# Side-chain substitutions in a nanobody designed against an acylphosphatase

The site on this Lachnospiraceae acylphosphatase posed a problem of mixed chemistry. Its helices and loops placed aromatic and aliphatic side chains beside charges of both signs, so a binder had to cover nonpolar surface while accommodating polar groups. All structures and binding outcomes described here were predicted by computation, and none came from an assay.

Target sequence: MTIRRYYKVYGEVQAVGFRHFSKVVADEYHLTGYVRNEYDGSVTIEVQGEEDIVRNFLEEVEKVSYHIEISRFSWENLAICSQETSFSIL

Starting nanobody: QVQLVESGGGLVQPGGRLRLSCAASGFTVSSASMQWYRQSPGTERELVAAIIAGTGETDYGDSVKGRFTISRDNAKTTVYLEMNSLKPEDTATYYCSALISLKQYWGRGTQVTVSS

In silico complex, binder last:
């Protein structure tokens, strides 16, 4: 089942390659969406694709690099964006 | 076996430029996501620049955006970091990194010192 999820992520998540690794993981699993650094030091992600992968997305990104440390996050399911074909770094 | 060998570091004056090279072997460079990190004594490594496998989309650390450019030459199996308008704050050991099948590999690093 395809779902779309919003994540807001805090921790050691800027300046450590988190956006880059989010893109790499998303492309590996054929997910779409975007990742963006926020001025407050947090990272915003919207990620869409197969439900099990989307639910585990942050864990998969954190496994890629020991420099990434997620201290907390929040999430919300969103409506599907059916025309989206890629995962973008904003 | 994956190998990454950085070169091109050295001493340069503020406002100067350098080109770092990362010679890669043991994998297809275009099929790997490649990164440059840097680290000063007493600090954590920080991302400087990254280039996505295949498409070549790039990303940069905020402090170097507009001054540094990552690129790759698949025929030479080499990744570059063009460093312009160098500042004393850019002084660090620079590391090349490759992400292959979601596993990260590291070079030994090359020193860049920006000082008058």
């Amino acid at each position: 089942m395809t779902i779309r999820r919003y994540y807001k992520v805090y921790g050691e998540v800027q300046a450590v390659g988190f956006r880059h690794f989010s893109k790499v993981v998303a492309d590996e699993y054929h997910l779409t969406g975007y990742v963006r650094n926020e001025y407050d030091g947090s990272v915003t992600i919207e990620v869409q694709g197969e439900e099990d992968i989307v639910r585990n997305f942050l864990e998969e990104v954190e496994k890629v690099s020991y420099h990434i440390e997620i201290s907390r996050f929040s999430w919300e399911n969103l409506a599907i964006c059916s025309q989206e074909t890629s995962f973008s770094i904003l | 076996q994956v190998q990454l060998v950085e070169s091109g570091g050295g001493l340069v004056q503020p406002g100067g430029r350098l080109r770092l090279s990362c010679a890669a072997s043991g994998f297809t460079v275009s099929s790997a996501s490649m990164q440059w990190y840097r680290q000063s004594p007493g600090t954590e490594r920080e991302l400087v620049a990254a280039i996505i496998a295949g498409t070549g989309e790039t990303d940069y650390g905020d402090s170097v955006k507009g001054r540094f450019t990552i690129s790759r030459d698949n025929a030479k199996t080499t990744v570059y970091l063009e460093m312009n308008s160098l500042k004393p704050e850019d002084t660090a050991t620079y590391y090349c990194s490759a992400l292959i099948s979601l596993k990260q590999y590291w070079g030994r690093g090359t020193q860049v010192t920006v000082s008058s």

Numbering runs sequentially along each chain, without an antibody scheme. Substituted positions belong to the binder, and their contact partners to the target. Each variant was built on and compared with the reference, the best design up to that point.

## 1. Positions 57 and 104

The first variant combined E to S at position 57 (CDR2) with Q to E at position 104 (CDR3). E57 had formed a salt bridge with target K23, while Q104 grazed F21, V64 and S65. With these substitutions, predicted binding was compromised. S57 found no stable partner and E104 remained peripheral. The lost bridge or a new charge near nonpolar residues could have been responsible.

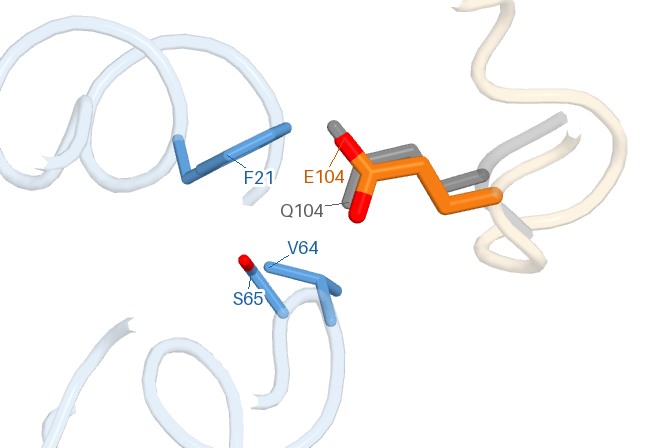
Q to E at position 104 near target F21, V64 and S65, with the old side chain gray, the new one orange and target residues blue. Dashes in these pictures mark polar contacts in a single prediction; a bond that most other predictions lack is treated as absent in the text.

## 2. Positions 51 and 52

In CDR2, I to Y at position 51 accompanied I to H at position 52. I51 had brushed target H20, and I52 lay against H20 and K23. Modelled binding afterward was about the same, and the reference stayed. Y51 remained marginal, while H52 met K23 and V24 and hydrogen-bonded to D27, perhaps offsetting the lost H20 contact.

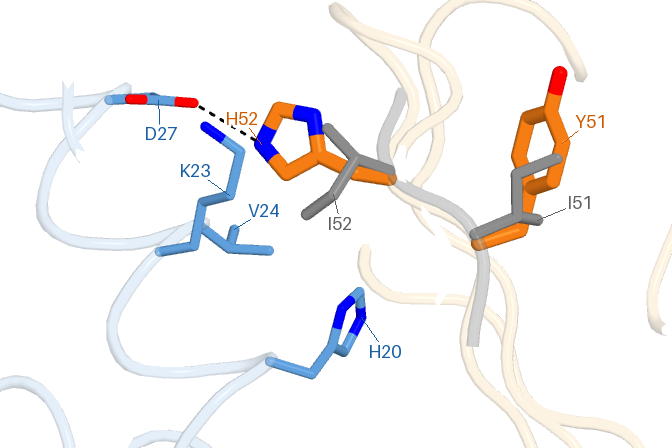
I to Y at position 51 and I to H at position 52, with target H20, K23, V24 and D27.

## 3. Positions 33, 57 and 101

The substitutions were S to A at position 33 (CDR1), E to F at position 57 and S to R at position 101 (CDR3). S33 had skimmed target H20 and V24, E57 paired with K23, and S101 lacked a steady partner. Given these changes, the model expected improved binding, and all were carried forward.

F57 rested on I89, while A33 and R101 made only glancing contacts. The pose shifted, bringing binder Y37 and R45 against target Y66 and binder L47 against V16, although Y37 lost its hydrogen bond to the V16 backbone. Added nonpolar burial may have outweighed the lost polar bonds, but no substitution was isolated.

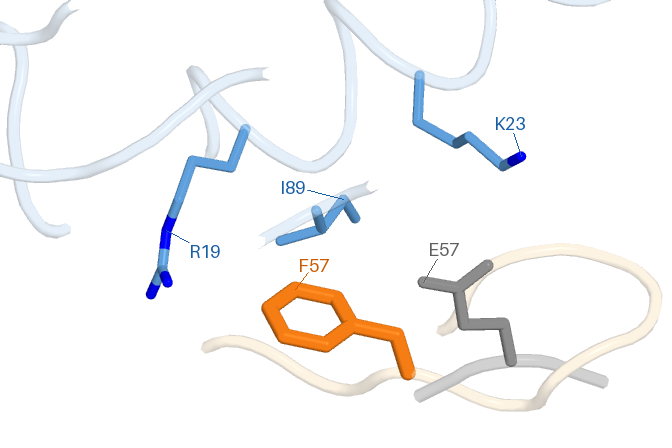
E to F at position 57, with target R19, K23 and I89.

## 4. Positions 52 and 104

I to H at position 52 was paired with Q to M at position 104. I52 had contacted target H20, K23 and V24, whereas Q104 barely reached V64. The modelled complex appeared more stable, and this variant became the reference. H52 kept only K23, and M104 settled against F21. Methionine's flexible, nonpolar chain suits an aromatic face, which may explain the pair's gain.

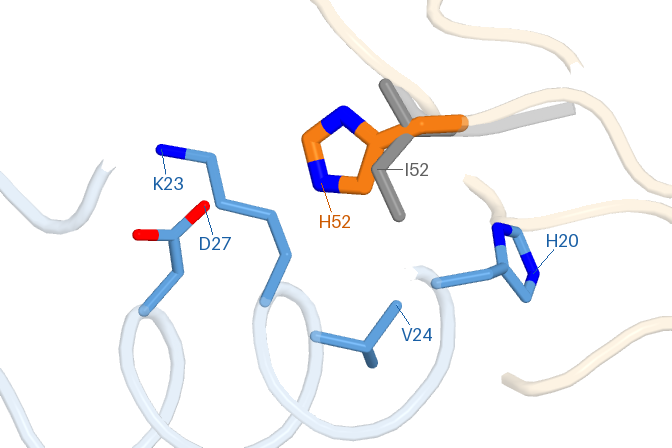
I to H at position 52, with target H20, K23, V24 and D27.

## 5. Positions 57 and 99

This variant carried F to L at position 57 and L to F at position 99 (CDR3). F57 had covered target R19 and I89, and L99 sat against F21, V24 and V64. Introducing both gave far looser predicted binding. No reliable pose emerged, so crowding at 99 and reduced coverage at 57 remained conjectures.

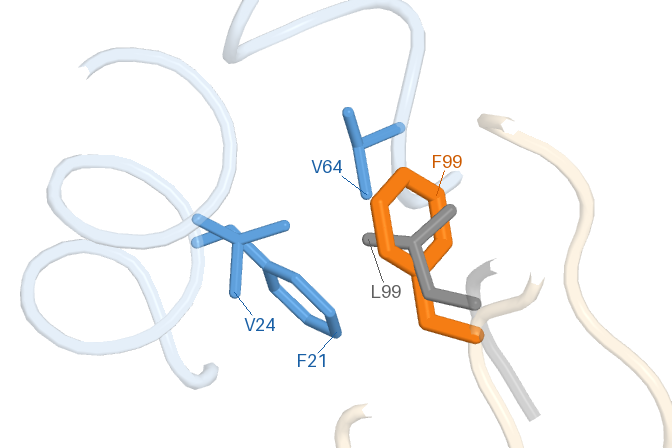
L to F at position 99, with target F21, V24 and V64.

## 6. Positions 35 and 59

Q to D at position 35 (CDR1) accompanied D to S at position 59 (CDR2). Q35 had hydrogen-bonded to target H20 and lain against H20 and F21, while D59 formed a salt bridge with R19. Binding was predicted to be severely compromised, and the model could not place the binder confidently. Both polar links were probably disrupted, since aspartate is shorter than glutamine and serine is uncharged.

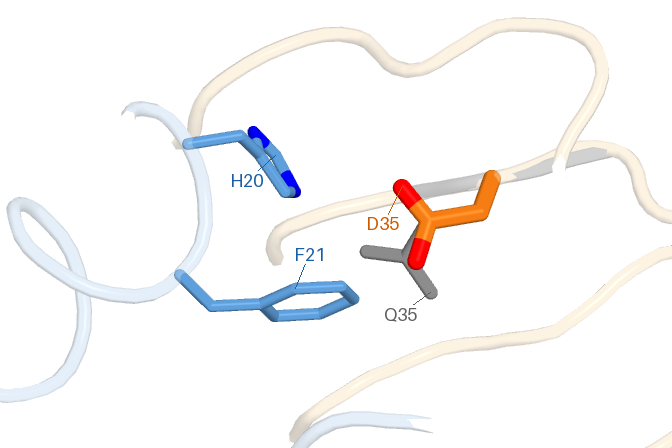
Q to D at position 35, overlaid on the reference pose, with target H20 and F21.

## 7. Positions 57 and 99

Next came F to N at position 57 and L to M at position 99, replacing the partners of target R19 and I89 and of F21, V24 and V64, respectively. Computed binding was much weaker. M99 retained leucine's partners, but N57 made no lasting contact. Although binder H52 gained H20 and I89, losing the aromatic ring was a plausible cause.

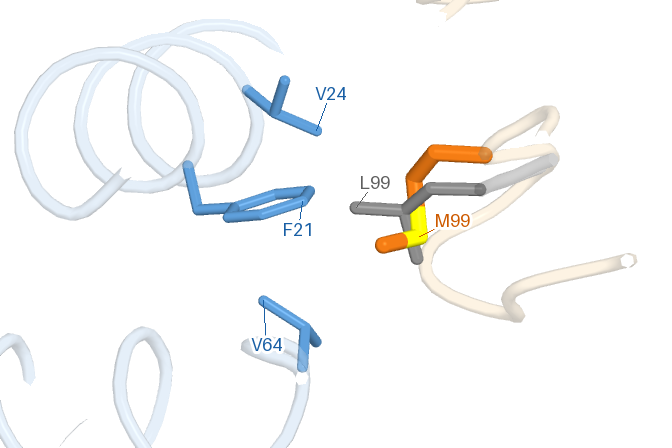
L to M at position 99, with target F21, V24 and V64.

## 8. Positions 55, 101 and 102

The variant combined T to I at position 55 (CDR2), R to E at position 101 and L to F at position 102 (CDR3). T55 and R101 had grazed target K23 and E28, respectively, while L102 nestled against V25, E28, Y29 and V64. The model expected greatly diminished binding and found no convincing pose. Repulsion between E101 and target E28, or excess bulk at 102, may have contributed.

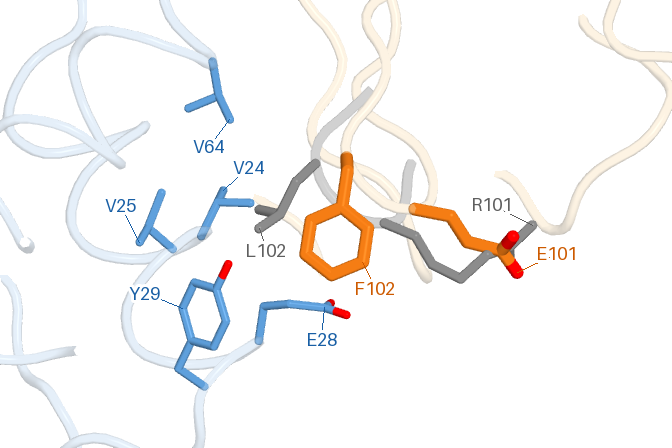
R to E at position 101 and L to F at position 102, overlaid on the reference pose, with target V25, E28, Y29 and V64.

## 9. Positions 31 and 51

S to T at position 31 (CDR1) joined I to Y at position 51. S31 had no consistent partner, and I51 only brushed target H20. The predicted complex appeared more stable, and both substitutions entered the reference. Neither residue gained contacts, although binder F57 now also met H20. An indirect effect on loop shape was possible, but the contacts did not establish a cause.

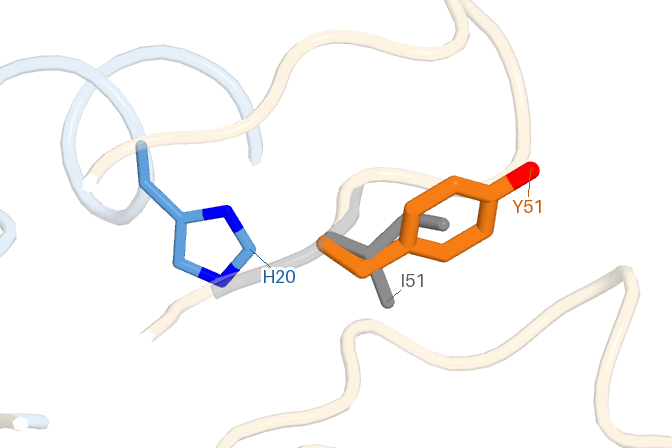
I to Y at position 51, with target H20.

## 10. Positions 33, 50 and 102

The substitutions were A to S at position 33, A to I at position 50 (CDR2) and L to R at position 102. A33 had skimmed target H20 and V24, A50 abutted H20, and L102 contacted V25, E28, Y29 and V64. Predicted binding became far looser, with no dependable pose. Isoleucine may have crowded H20, and arginine may have suited the largely nonpolar patch poorly despite nearby E28.

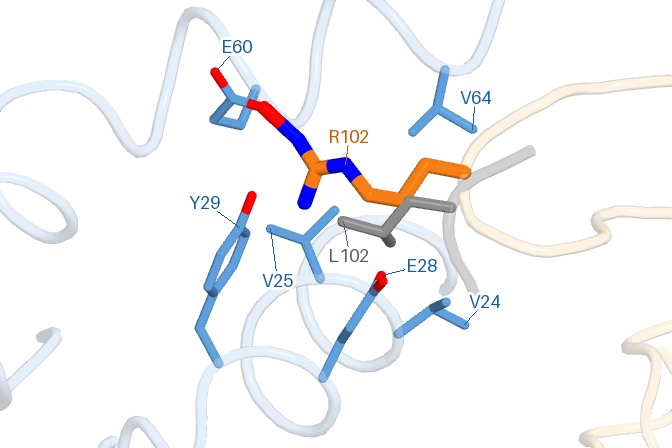
L to R at position 102, with target V25, E28, Y29, E60 and V64.

## 11. Positions 59, 101 and 102

D to N at position 59 accompanied R to H at position 101 and L to F at position 102. D59 had paired with target R19, R101 grazed E28, and L102 occupied the patch around V25 and Y29. Binding would probably be badly compromised, according to the model. H101 and F102 kept their predecessors' partners, but N59 only brushed G17 and R19, suggesting a cost from the lost salt bridge.

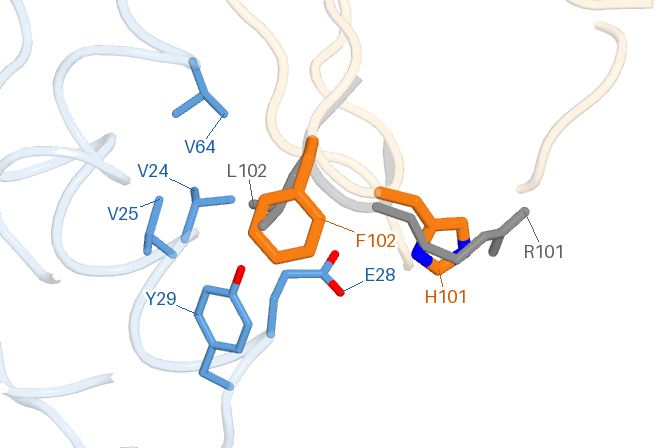
R to H at position 101 and L to F at position 102, with target V25, E28, Y29 and V64.

## 12. Positions 33, 99 and 102

This variant carried A to S at position 33, L to H at position 99 and L to E at position 102. A33 had lightly touched target H20 and V24, while the leucines together covered F21, V24, V25, E28, Y29 and V64. Predicted binding was much weaker, and the pose was unresolved. Burying polar groups there was probably costly, especially a carboxylate beside E28.

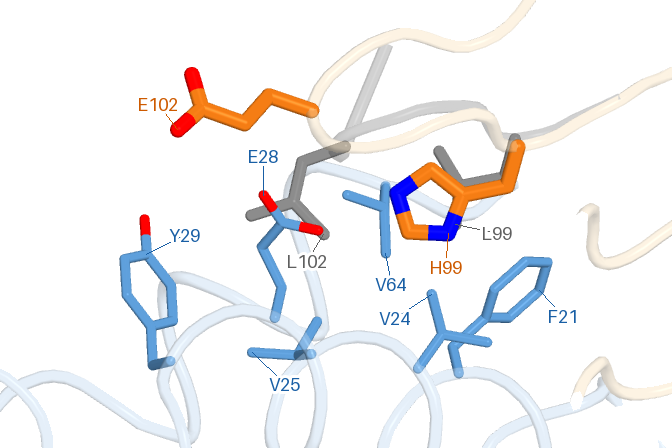
L to H at position 99 and L to E at position 102, overlaid on the reference pose, with target F21, V24, V25, E28, Y29 and V64.

## 13. Positions 51 and 102

Y to M at position 51 was paired with L to I at position 102. Y51 had grazed target H20, and L102 contacted V25, E28, Y29 and V64. The model expected sharply diminished binding. M51 stayed peripheral and I102 lost V25, although binder R101 gained a salt bridge with E28. Isoleucine's earlier branching may have spoiled the fit, though an indirect effect from position 51 remained possible.

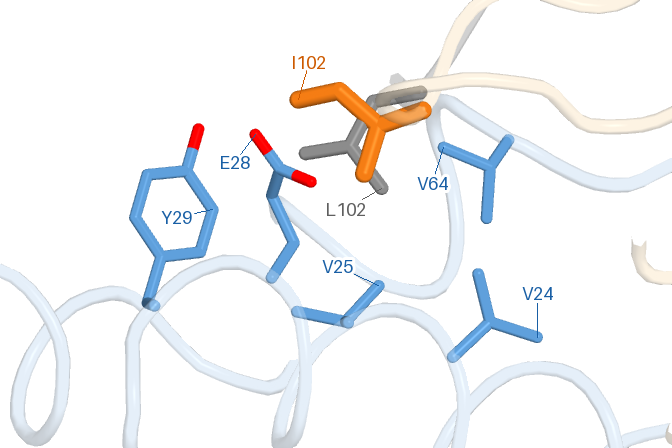
L to I at position 102, with target V25, E28, Y29 and V64.

## 14. Positions 59 and 101

D to S at position 59 accompanied R to F at position 101. D59 had been bridged to target R19, and R101 lay at the edge of E28. The computed complex appeared less stable than the reference. S59 merely skimmed G17 and H20, and F101 stayed marginal, again suggesting that charge pairing with R19 mattered.

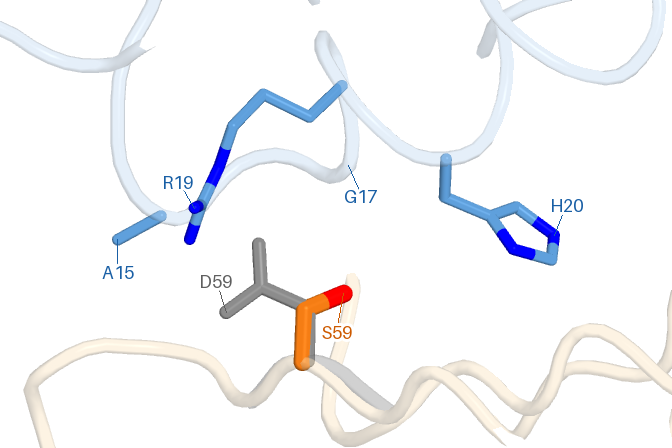
D to S at position 59, with target G17, R19 and H20.

## 15. Positions 57, 99 and 101

The variant combined F to W at position 57, L to F at position 99 and R to K at position 101. F57 had covered target R19, H20 and I89, L99 met F21, V24 and V64, and R101 grazed E28. Modelled binding was far looser. The replacements kept these partners and F99 added V25, but binder L102 lost V64 and binder Y37 lost Y66. The larger rings may have displaced neighboring contacts.

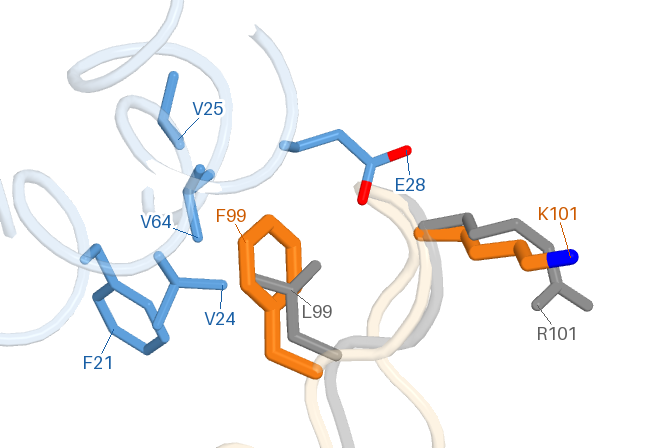
L to F at position 99 and R to K at position 101, with target F21, V24, V25, E28 and V64.

## 16. Positions 34 and 59

M to N at position 34 (CDR1) joined D to K at position 59. M34 had barely reached target H20, while D59 paired with R19. Binding was predicted to suffer severely, and no credible pose remained. Lysine probably repelled R19, and replacing a methionine that usually faces the nanobody core may have disturbed the fold.

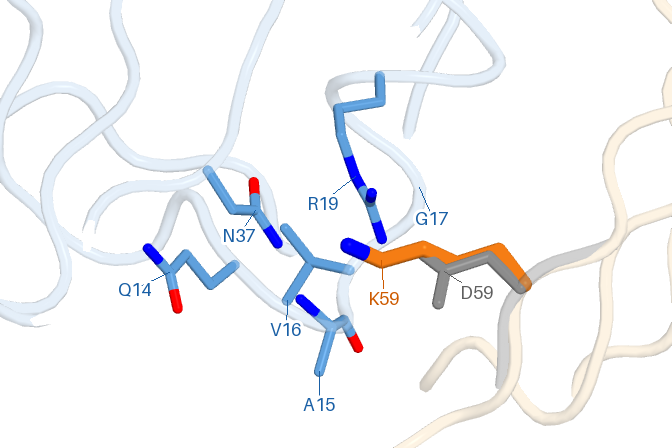
D to K at position 59, overlaid on the reference pose, with target G17 and R19.

## What the predictions favored

The best design was variant 9, which retained T31, A33, Y51, H52, F57, R101 and M104 from the substitutions. Its interface was modelled confidently, and its predicted binding far exceeded that of the start.

Final nanobody: QVQLVESGGGLVQPGGRLRLSCAASGFTVSTAAMQWYRQSPGTERELVAAYHAGTGFTDYGDSVKGRFTISRDNAKTTVYLEMNSLKPEDTATYYCSALIRLKMYWGRGTQVTVSS

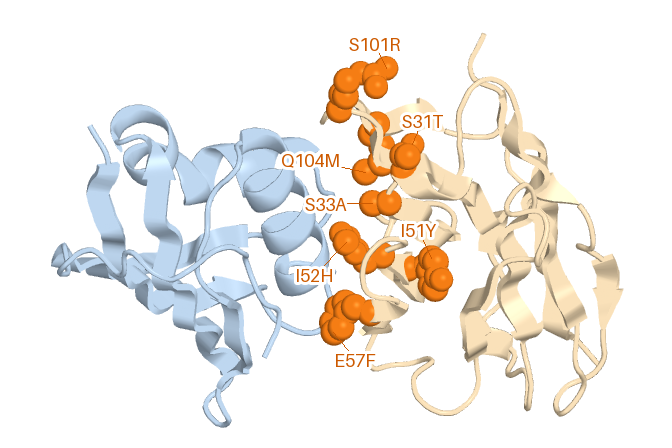
The final complex, with the target pale blue, the binder pale orange and side chains differing from the start as orange spheres.

The predictions favored leucines at binder positions 99 and 102, with methionine at 104, over the largely nonpolar patch of target F21, V24, V25, Y29 and V64. Around target H20, they favored a hydrogen-bonding glutamine at 35, a small residue at 50 and phenylalanine at 57, which also covered R19 and I89. Aspartate at 59 supplied the counter-charge for R19, and H52 lay against K23. Framework residues Y37 and W106 met target Y66, and L47 met V16.

The changes to avoid were removing or reversing the charge at 59, replacing F57, and altering the size, branching or polarity of either leucine. Because substitutions were always made in groups, these preferences remained inferences from recurring patterns.